# Mutational analysis of an antibody Fv against a Sphingomonas DUF6894 protein

The target, a DUF6894 domain-containing protein from Sphingomonas, was represented by this sequence: MPIYYFEIADANPAIPCVGENLPSLAAARCFALKYAGLLIRDQGEVFWGGEEWVMTVSDVNHLTMFTIMICSTDAPATLNLKMLI

The starting antibody Fv had these sequences: VH: EVQLQESGPSLVKPSQTLSLTCSVTGDSVTNNEASWIRKFPGNKLEYMGYIKLDGSAYYHPSLKSRISITRDTSKNQYYLQLNSVTTEDTATYYCASNGDSVWGAGTTVTVSS VL: DIVLTQSPATLSVTPGDSVSLSCRASQSVILFLHWYQQKSHESPRLLIKYADMSESGIPSRFSGSGSGTDFTLSINSVETEDFGMYFCQQGYNQPYTFGGGTKLEIK

The two are predicted to dock like this:
Amino acid sequence: MPIYYFEIADANPAIPCVGENLPSLAAARCFALKYAGLLIRDQGEVFWGGEEWVMTVSDVNHLTMFTIMICSTDAPATLNLKMLI
Amino acid sequence: EVQLQESGPSLVKPSQTLSLTCSVTGDSVTNNEASWIRKFPGNKLEYMGYIKLDGSAYYHPSLKSRISITRDTSKNQYYLQLNSVTTEDTATYYCASNGDSVWGAGTTVTVSS
Amino acid sequence: DIVLTQSPATLSVTPGDSVSLSCRASQSVILFLHWYQQKSHESPRLLIKYADMSESGIPSRFSGSGSGTDFTLSINSVETEDFGMYFCQQGYNQPYTFGGGTKLEIK
């Protein structure tokens, strides 16, 4: 069963790399979405600081299989008001 | 099959240095991180620290001033050194590797006069 | 430090019973919660990692669930070899910490 690594770039505080044996790339995608969902739920306030999260999923040889990028963008109606906070 | 075995003294006097060895068979220490965990009397477990693939180590803050975790790639061993021990360091010491899925049998160390 | 509180401290059961062991974290550990079994005179054995991922060779009667701060280890139909200590461990924030354990004993 192949191993996949799930890394979050530039997290503060640093988040440990997840390594897990999964039966397929499709299973790795499902795990990545579950993990990303938990990150959004538990650390969602960090997104609105303009910071993005990039999860990189790689194989045993460190070949990138896919990435997930999560970011947020303010609409014009909120930009000037939020900049003063 | 990866196997780990701890070795070292079973009795150490207060203020001395505790030195333990974790011997690895079935894989190279350069391929894995390894952890040192201890179990106190009363079933309390403490994650003491670990050594990363690049040979640098992380240490529990309460131990940082007196702990050292190292390895020797030619002997295929990990090491734990704990300086200035007290009776509160009496515990069973384990090494673990492969994402903490492989453990040694443990070695009981008593710190007593 | 993240504190892990396990309950109950002791669980007395008859073989064949199904049980749930609780682990609660003082702050979110996301999915970085691992379960260990330790029998008398043995080293700890990793059962479940990342809340619900069973280790190779672990009997299917063991399962994990939960995320964030609330985690459960379930044992469906306890067998005589299952009696012993169970610990949760978080690997999210350093220092990594263990719970105080739950003792599973025969009634």

The site combined a helix with a neighbouring loop and strand. The helix presented F31, Y35, L38 and L39 beside the charged K34, R41 and D42, while the loop and strand supplied I15, P16, V18 and E20. Target residues carry no prefix here, whereas H: and L: mark the binder's heavy and light chains, each numbered sequentially.

All structures and outcomes were predictions from modelled interfaces, not measurements. Each round was compared with the working design, the best one so far, and its mutations were carried forward only where stated.

## 1. L:M53E and L:Y92W

L:M53E with L:Y92W left the ranking about level, so the starting design stayed. The glutamate traded packing on E20 and F31 for a salt bridge to K34, but lay near the like-charged E20. The tryptophan exchanged a hydrogen bond to Q43 for contact with I15 and L39. Gains and losses may have cancelled.

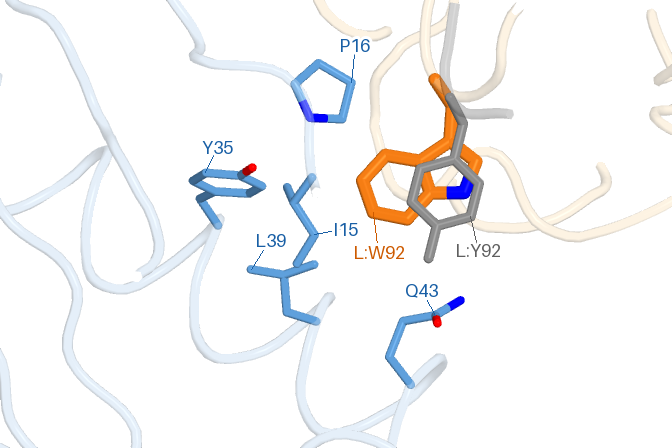
L:Y92W is shown with the old side chain in gray, the new in orange, and target I15, P16, Y35, L39 and Q43 in blue. These views use one predicted model apiece and draw its polar contacts as dashes; the description keeps to bonds found in a majority of the models.

## 2. L:F32G and L:Y96L

The variant carrying L:F32G and L:Y96L ranked worse. L:F32 had rested against I15, P16, V18 and Y35, whereas L:Y96 had only grazed P16. Neither replacement held a steady contact, and the binder shifted. Losing the phenylalanine ring was probably the greater cost.

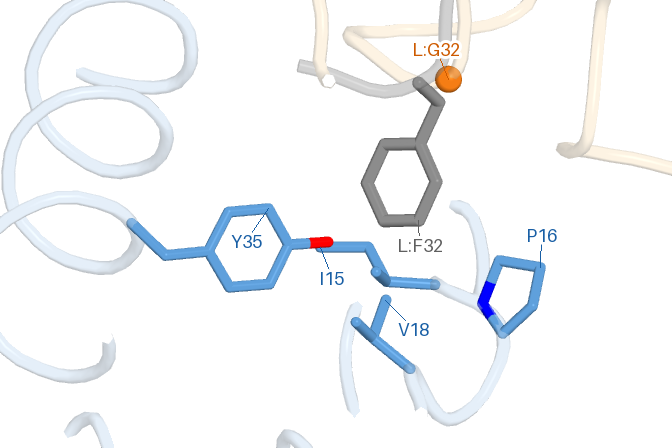
L:F32G is shown with target I15, P16, V18 and Y35.

## 3. L:L31G and L:Y92L

With L:L31G and L:Y92L, the modelled interface deteriorated. Glycine removed the side chain that had covered Y35 and L38, and L:L92 met P16 instead of bonding to Q43. The binder moved and L:S28 lost D42, suggesting a looser hold on the helix.

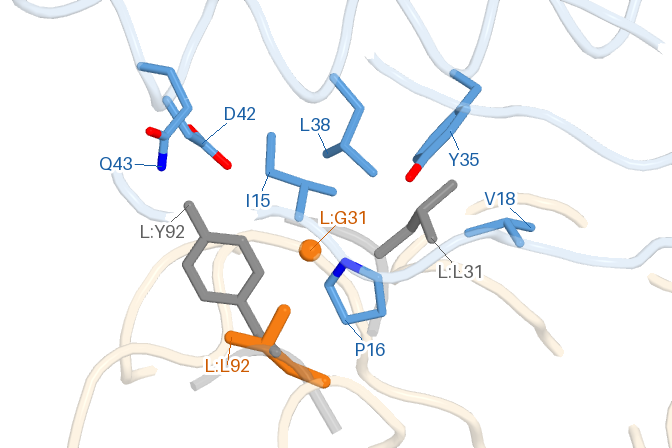
L:L31G and L:Y92L appear with target P16, Y35, L38, D42 and Q43.

## 4. L:I30L and L:N93Y

The pair L:I30L and L:N93Y ranked better and entered the working design. In CDR-L1, leucine kept L38 and L39 and exchanged Q43 for Y35 and D42, while the new tyrosine only brushed Q43. Elsewhere, H:L53 reached I3, L:Y50 reached L22, and the H:G99 backbone bonded to N21. This broader footprint may explain the gain.

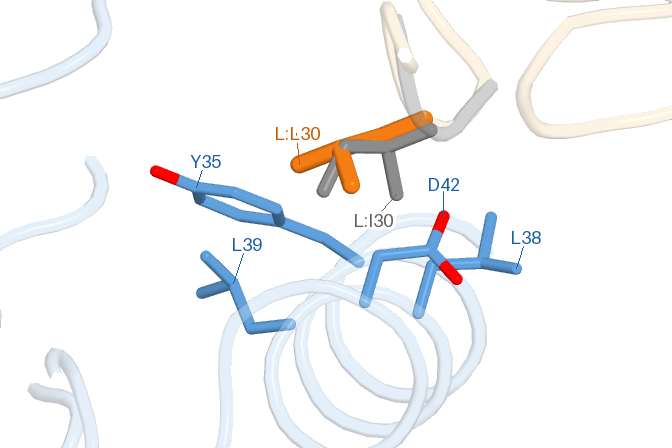
L:I30L appears with target Y35, L38, L39 and D42, the old binder overlaid on the new pose.

## 5. L:S28A, L:E55D and L:Y92L

Combining L:S28A, L:E55D and L:Y92L gave a far lower ranking. Alanine lacked the hydroxyl that had bonded to D42, and leucine again met P16 in place of Q43. Light-chain position 55 made no steady contact in either form. The binder shifted, drawing L:L30 away from Y35, L38 and D42.

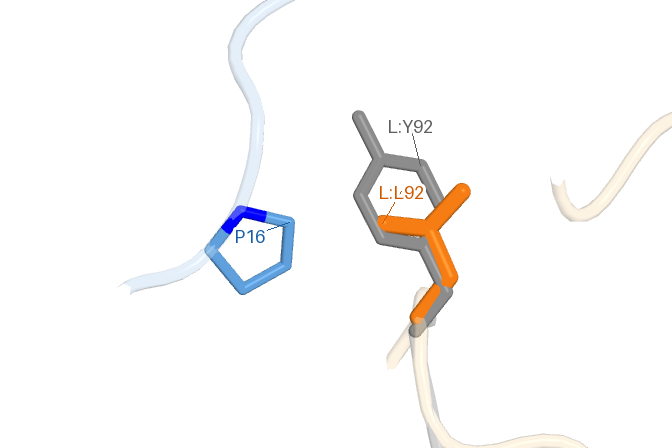
L:Y92L appears with target P16, the old binder overlaid on the new pose.

## 6. H:K52E, L:L30I and L:Y92F

H:K52E, L:L30I and L:Y92F together ranked lower. Isoleucine retained leucine's partners, and heavy-chain position 52 had no lasting contact before or after. Phenylalanine touched I15 but could not hydrogen-bond to Q43. The heavy chain also lost contacts with I3 and N21, which may have contributed.

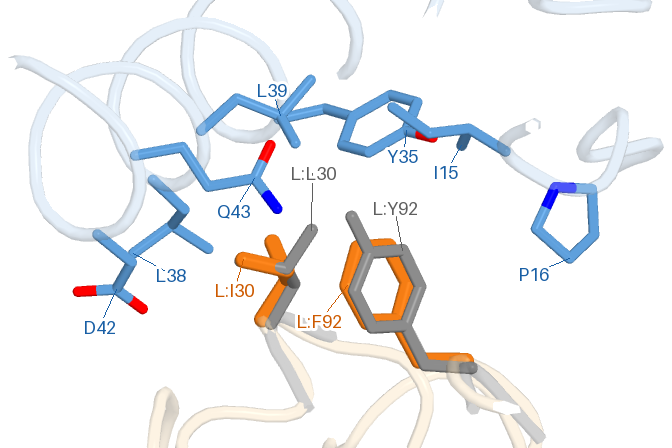
L:L30I and L:Y92F appear with target I15, Y35, L38 and Q43, the old binder overlaid on the new pose.

## 7. H:S101T, L:F32H and L:Y50F

The modelled interface deteriorated after H:S101T, L:F32H and L:Y50F. Histidine touched P16 and bonded to Y35, but gave up broader packing across V18, E20 and F31. L:F50 lost tyrosine's hydrogen bond to E20, while H:T101 lost only a glancing contact with M1. The binder repositioned, gaining heavy-chain contacts but loosening those between CDR-L1 and the helix.

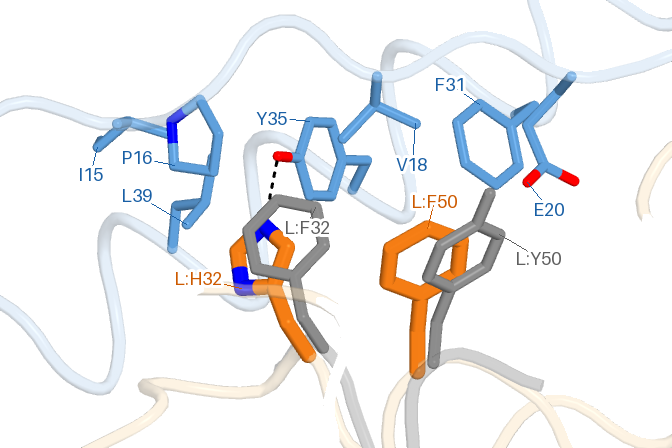
L:Y50F and L:F32H appear with target V18, E20, F31 and Y35, the old binder overlaid on the new pose.

## 8. H:N31S and H:K52E

H:N31S with H:K52E ranked worse. H:N31 had merely skimmed I3, and neither new residue engaged the target, so their contacts did not explain the result. As in round 6, which shared H:K52E, the backbone bond from H:G99 to N21 disappeared.

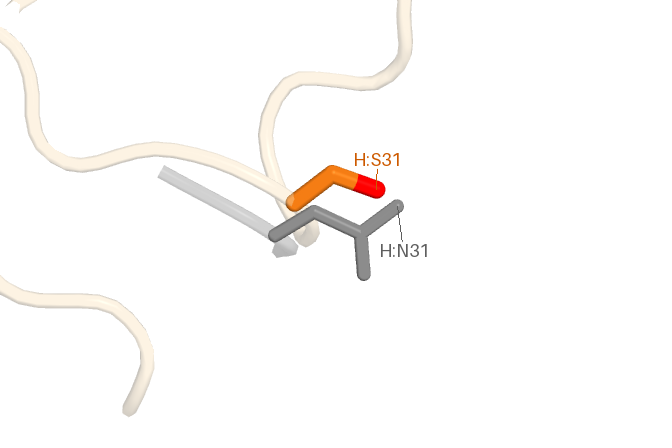
H:N31S is shown with no target residue near enough to draw.

## 9. L:L30I, L:M53E and L:Q94R

With L:L30I, L:M53E and L:Q94R, the modelled interface improved, and all three were kept. Isoleucine preserved the helix contacts, glutamate left L22 and lightly touched K34, and arginine added a hydrogen bond to the C17 backbone. The unchanged L:Y92 settled against P16 and V18 and bonded to Y35, a plausible source of the gain.

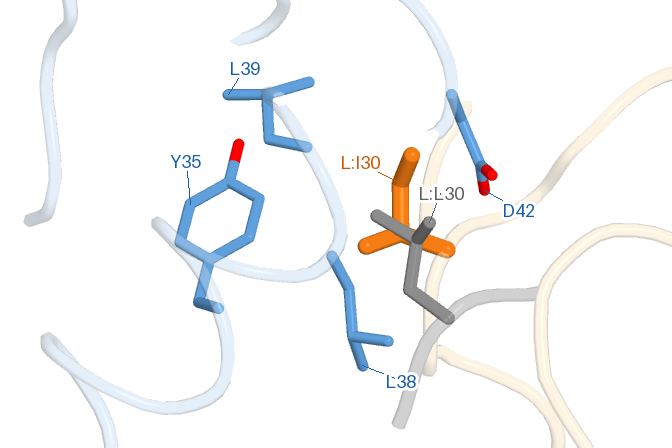
L:L30I is shown with target Y35, L38, L39 and D42.

## 10. H:L53H, L:S28R and L:R94H

Introducing H:L53H, L:S28R and L:R94H lowered the ranking. H:H53 kept V60 but lost I3, and L:H94 dropped the bond to C17. Despite its complementary charge, L:R28 only lay against D42, without serine's hydrogen bond. A new salt bridge from L:E53 to K34 apparently did not compensate.

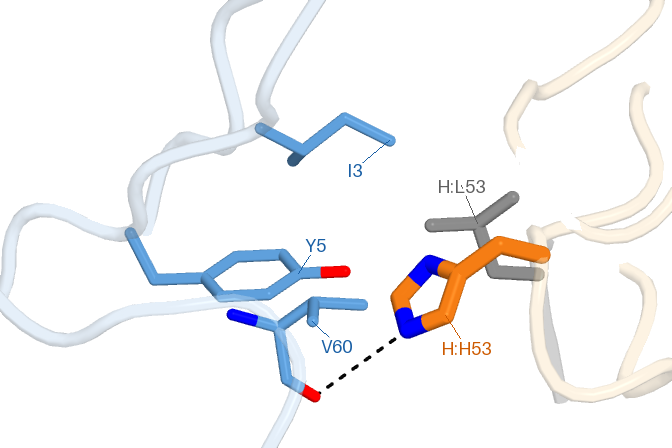
H:L53H is shown with target I3, Y5 and V60.

## 11. H:A34W, L:I30V and L:R94L

The variant with H:A34W, L:I30V and L:R94L ranked higher and became the working design. Valine retained Y35, L38 and L39 but released D42. Neither H:W34 nor L:L94 steadily touched the target, the C17 bond vanished, and L:L31 left L38. The contacts therefore did not account for the improvement.

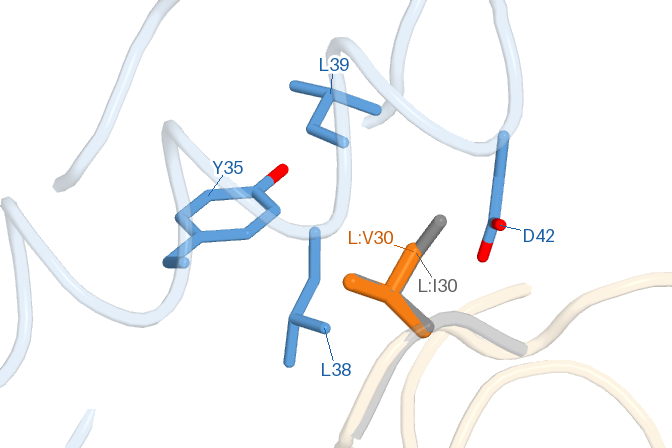
L:I30V is shown with target Y35, L38, L39 and D42.

## 12. H:E33R, L:S28I and L:Y50D

H:E33R, L:S28I and L:Y50D jointly ranked worse. Each removed a hydrogen bond, to Y5, D42 and E20 respectively. The aspartate also replaced aromatic packing on E20 and F31 with a negative charge beside E20, which was probably repulsive.

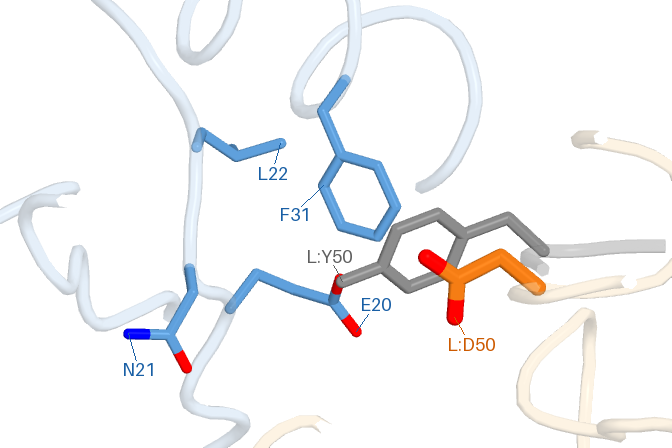
L:Y50D is shown with target E20, N21, L22 and F31.

## 13. H:G99Y, L:S28Y and L:Y92F

Under H:G99Y, L:S28Y and L:Y92F, the modelled interface deteriorated sharply. Both tyrosines added contacts: H:Y99 covered I3, G19 and N21, and L:Y28 bonded to D42 and the L38 backbone. However, L:F92 could not hydrogen-bond to Y35, and L:Y93 lost its bond to Q43. The added bulk may have disturbed the existing fit.

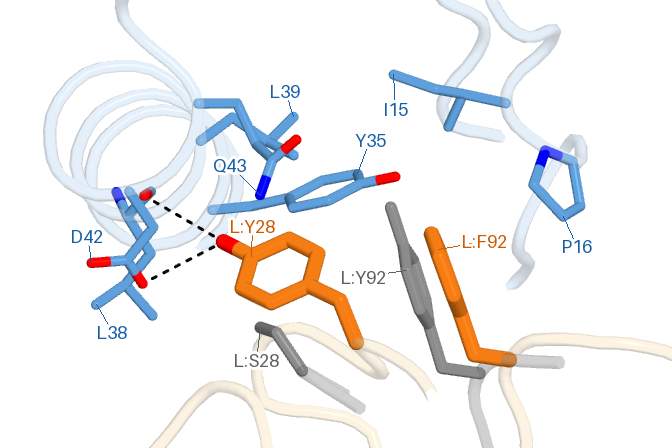
L:Y92F and L:S28Y appear with target P16, Y35, L38, D42 and Q43.

## 14. L:S28N, L:L31R and L:F32T

The CDR-L1 mutations L:S28N, L:L31R and L:F32T ranked far worse. The binder could not be placed reliably, leaving its new contacts unknown. L:L31 and L:F32 had both leaned on target F31 and Y35, an aromatic surface probably ill suited to these charged or small polar replacements.

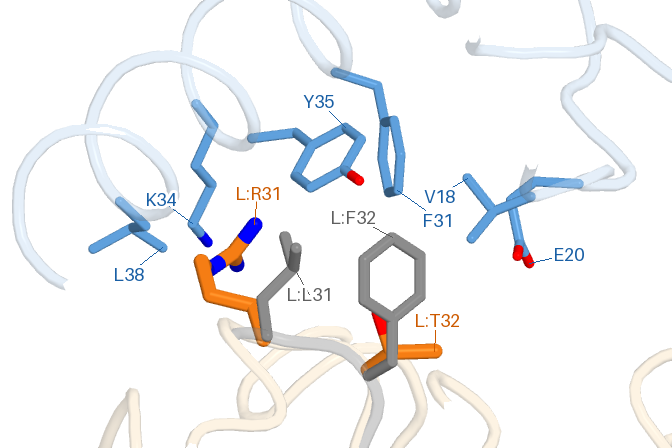
L:F32T and L:L31R appear with target V18, F31, K34 and Y35, the variant overlaid on the earlier design's pose.

## 15. H:G99I and L:Y92L

H:G99I paired with L:Y92L ranked far lower. Isoleucine reached I3, Y5, G19 and E20, where glycine had only grazed N21. Leucine touched just I15, abandoning tyrosine's contacts with P16, V18 and Y35. The binder shifted, and heavy-chain gains again seemed unable to offset losses on the helix.

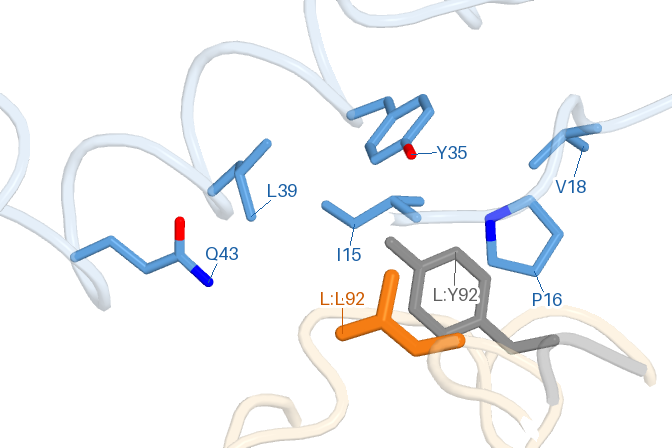
L:Y92L is shown with target I15, P16, V18 and Y35.

## 16. L:L31Y, L:G91R and L:Y92S

After L:L31Y, L:G91R and L:Y92S, the design ranked much worse, and its placement was too uncertain to assign contacts. Serine removed the ring that had covered P16, V18 and Y35. The larger residues may also have crowded the interface, L:Y31 at the helix and L:R91 near E20.

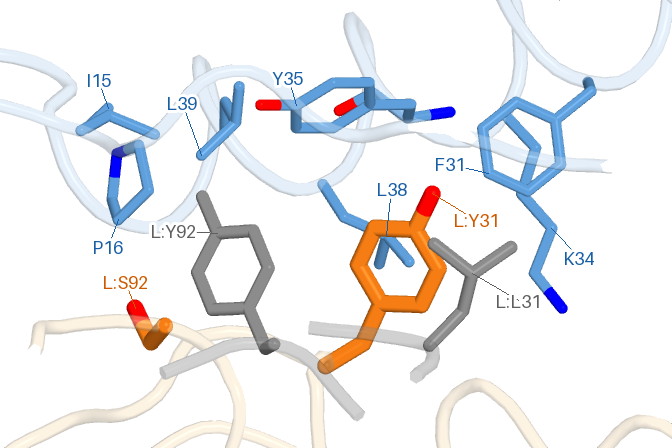
L:L31Y and L:Y92S appear with target P16, F31, K34 and Y35.

## 17. L:V30A and L:Y93I

With L:V30A and L:Y93I, the modelled interface deteriorated greatly. Alanine still met Y35 but seemed too short to reach L38 and L39. Isoleucine scarcely contacted P16 and lost tyrosine's hydrogen bond to Q43. Either loss could have driven the decline.

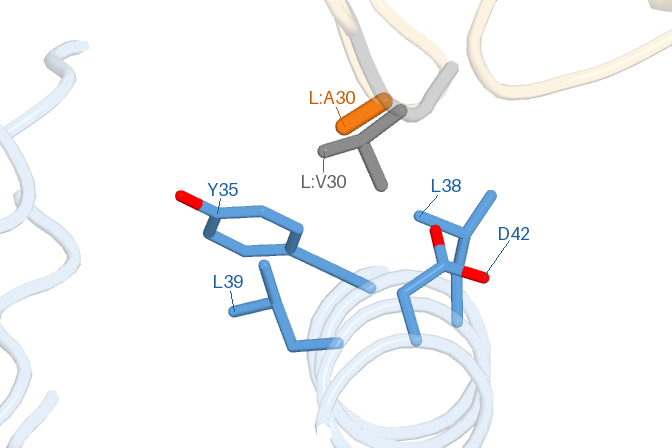
L:V30A is shown with target Y35, L38, L39 and D42.

## The final design and the target's preferences

The best design came from round 11 and ranked far better than the start: VH: EVQLQESGPSLVKPSQTLSLTCSVTGDSVTNNEWSWIRKFPGNKLEYMGYIKLDGSAYYHPSLKSRISITRDTSKNQYYLQLNSVTTEDTATYYCASNGDSVWGAGTTVTVSS VL: DIVLTQSPATLSVTPGDSVSLSCRASQSVVLFLHWYQQKSHESPRLLIKYADESESGIPSRFSGSGSGTDFTLSINSVETEDFGMYFCQQGYYLPYTFGGGTKLEIK

It differed from the start by H:A34W, L:I30V, L:M53E, L:N93Y and L:Q94L, and its interface was predicted with confidence.

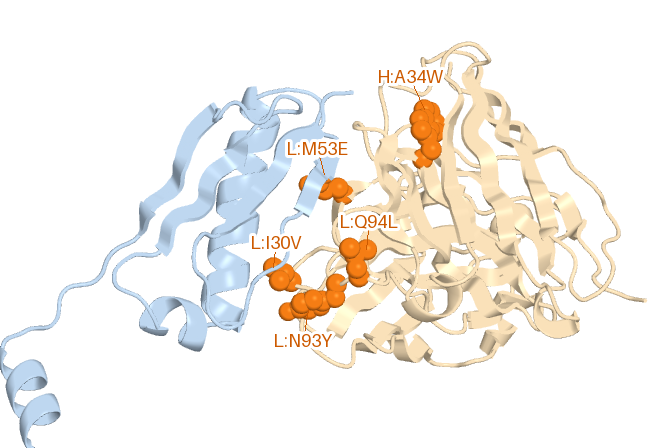
The final complex is shown with the target in pale blue, the binder in pale orange and side chains that differ from the start as orange spheres.

Because mutations always came in groups, preferences at single positions remained inferences. The predictions favored hydrophobic light-chain coverage of the helix and neighbouring strand. Light-chain position 30 accepted valine, isoleucine or leucine against Y35, L38 and L39. L:L31 and L:F32 covered target F31 and Y35, with the phenylalanine extending to V18 and E20.

Around this core, they favored tyrosines that both packed and hydrogen-bonded: L:Y50 to E20, L:Y92 to Y35 and L:Y93 to Q43. Small polar or acidic residues met the helix's charges, pairing L:S28 with D42 and the never-mutated L:D52 and L:S67 with K34 and R41. The heavy chain added H:L53 on I3 and V60, and hydrogen bonds from H:E33 to Y5 and H:N98 to N21.

The predictions disfavored variants that cut the hydrophobic core back to alanine or glycine, replaced L:S28, made L:Y92 non-aromatic, exchanged L:Y50 for an acid or enlarged H:G99. They favored preserving the light chain's fit around Y35 over gaining contacts elsewhere at its expense.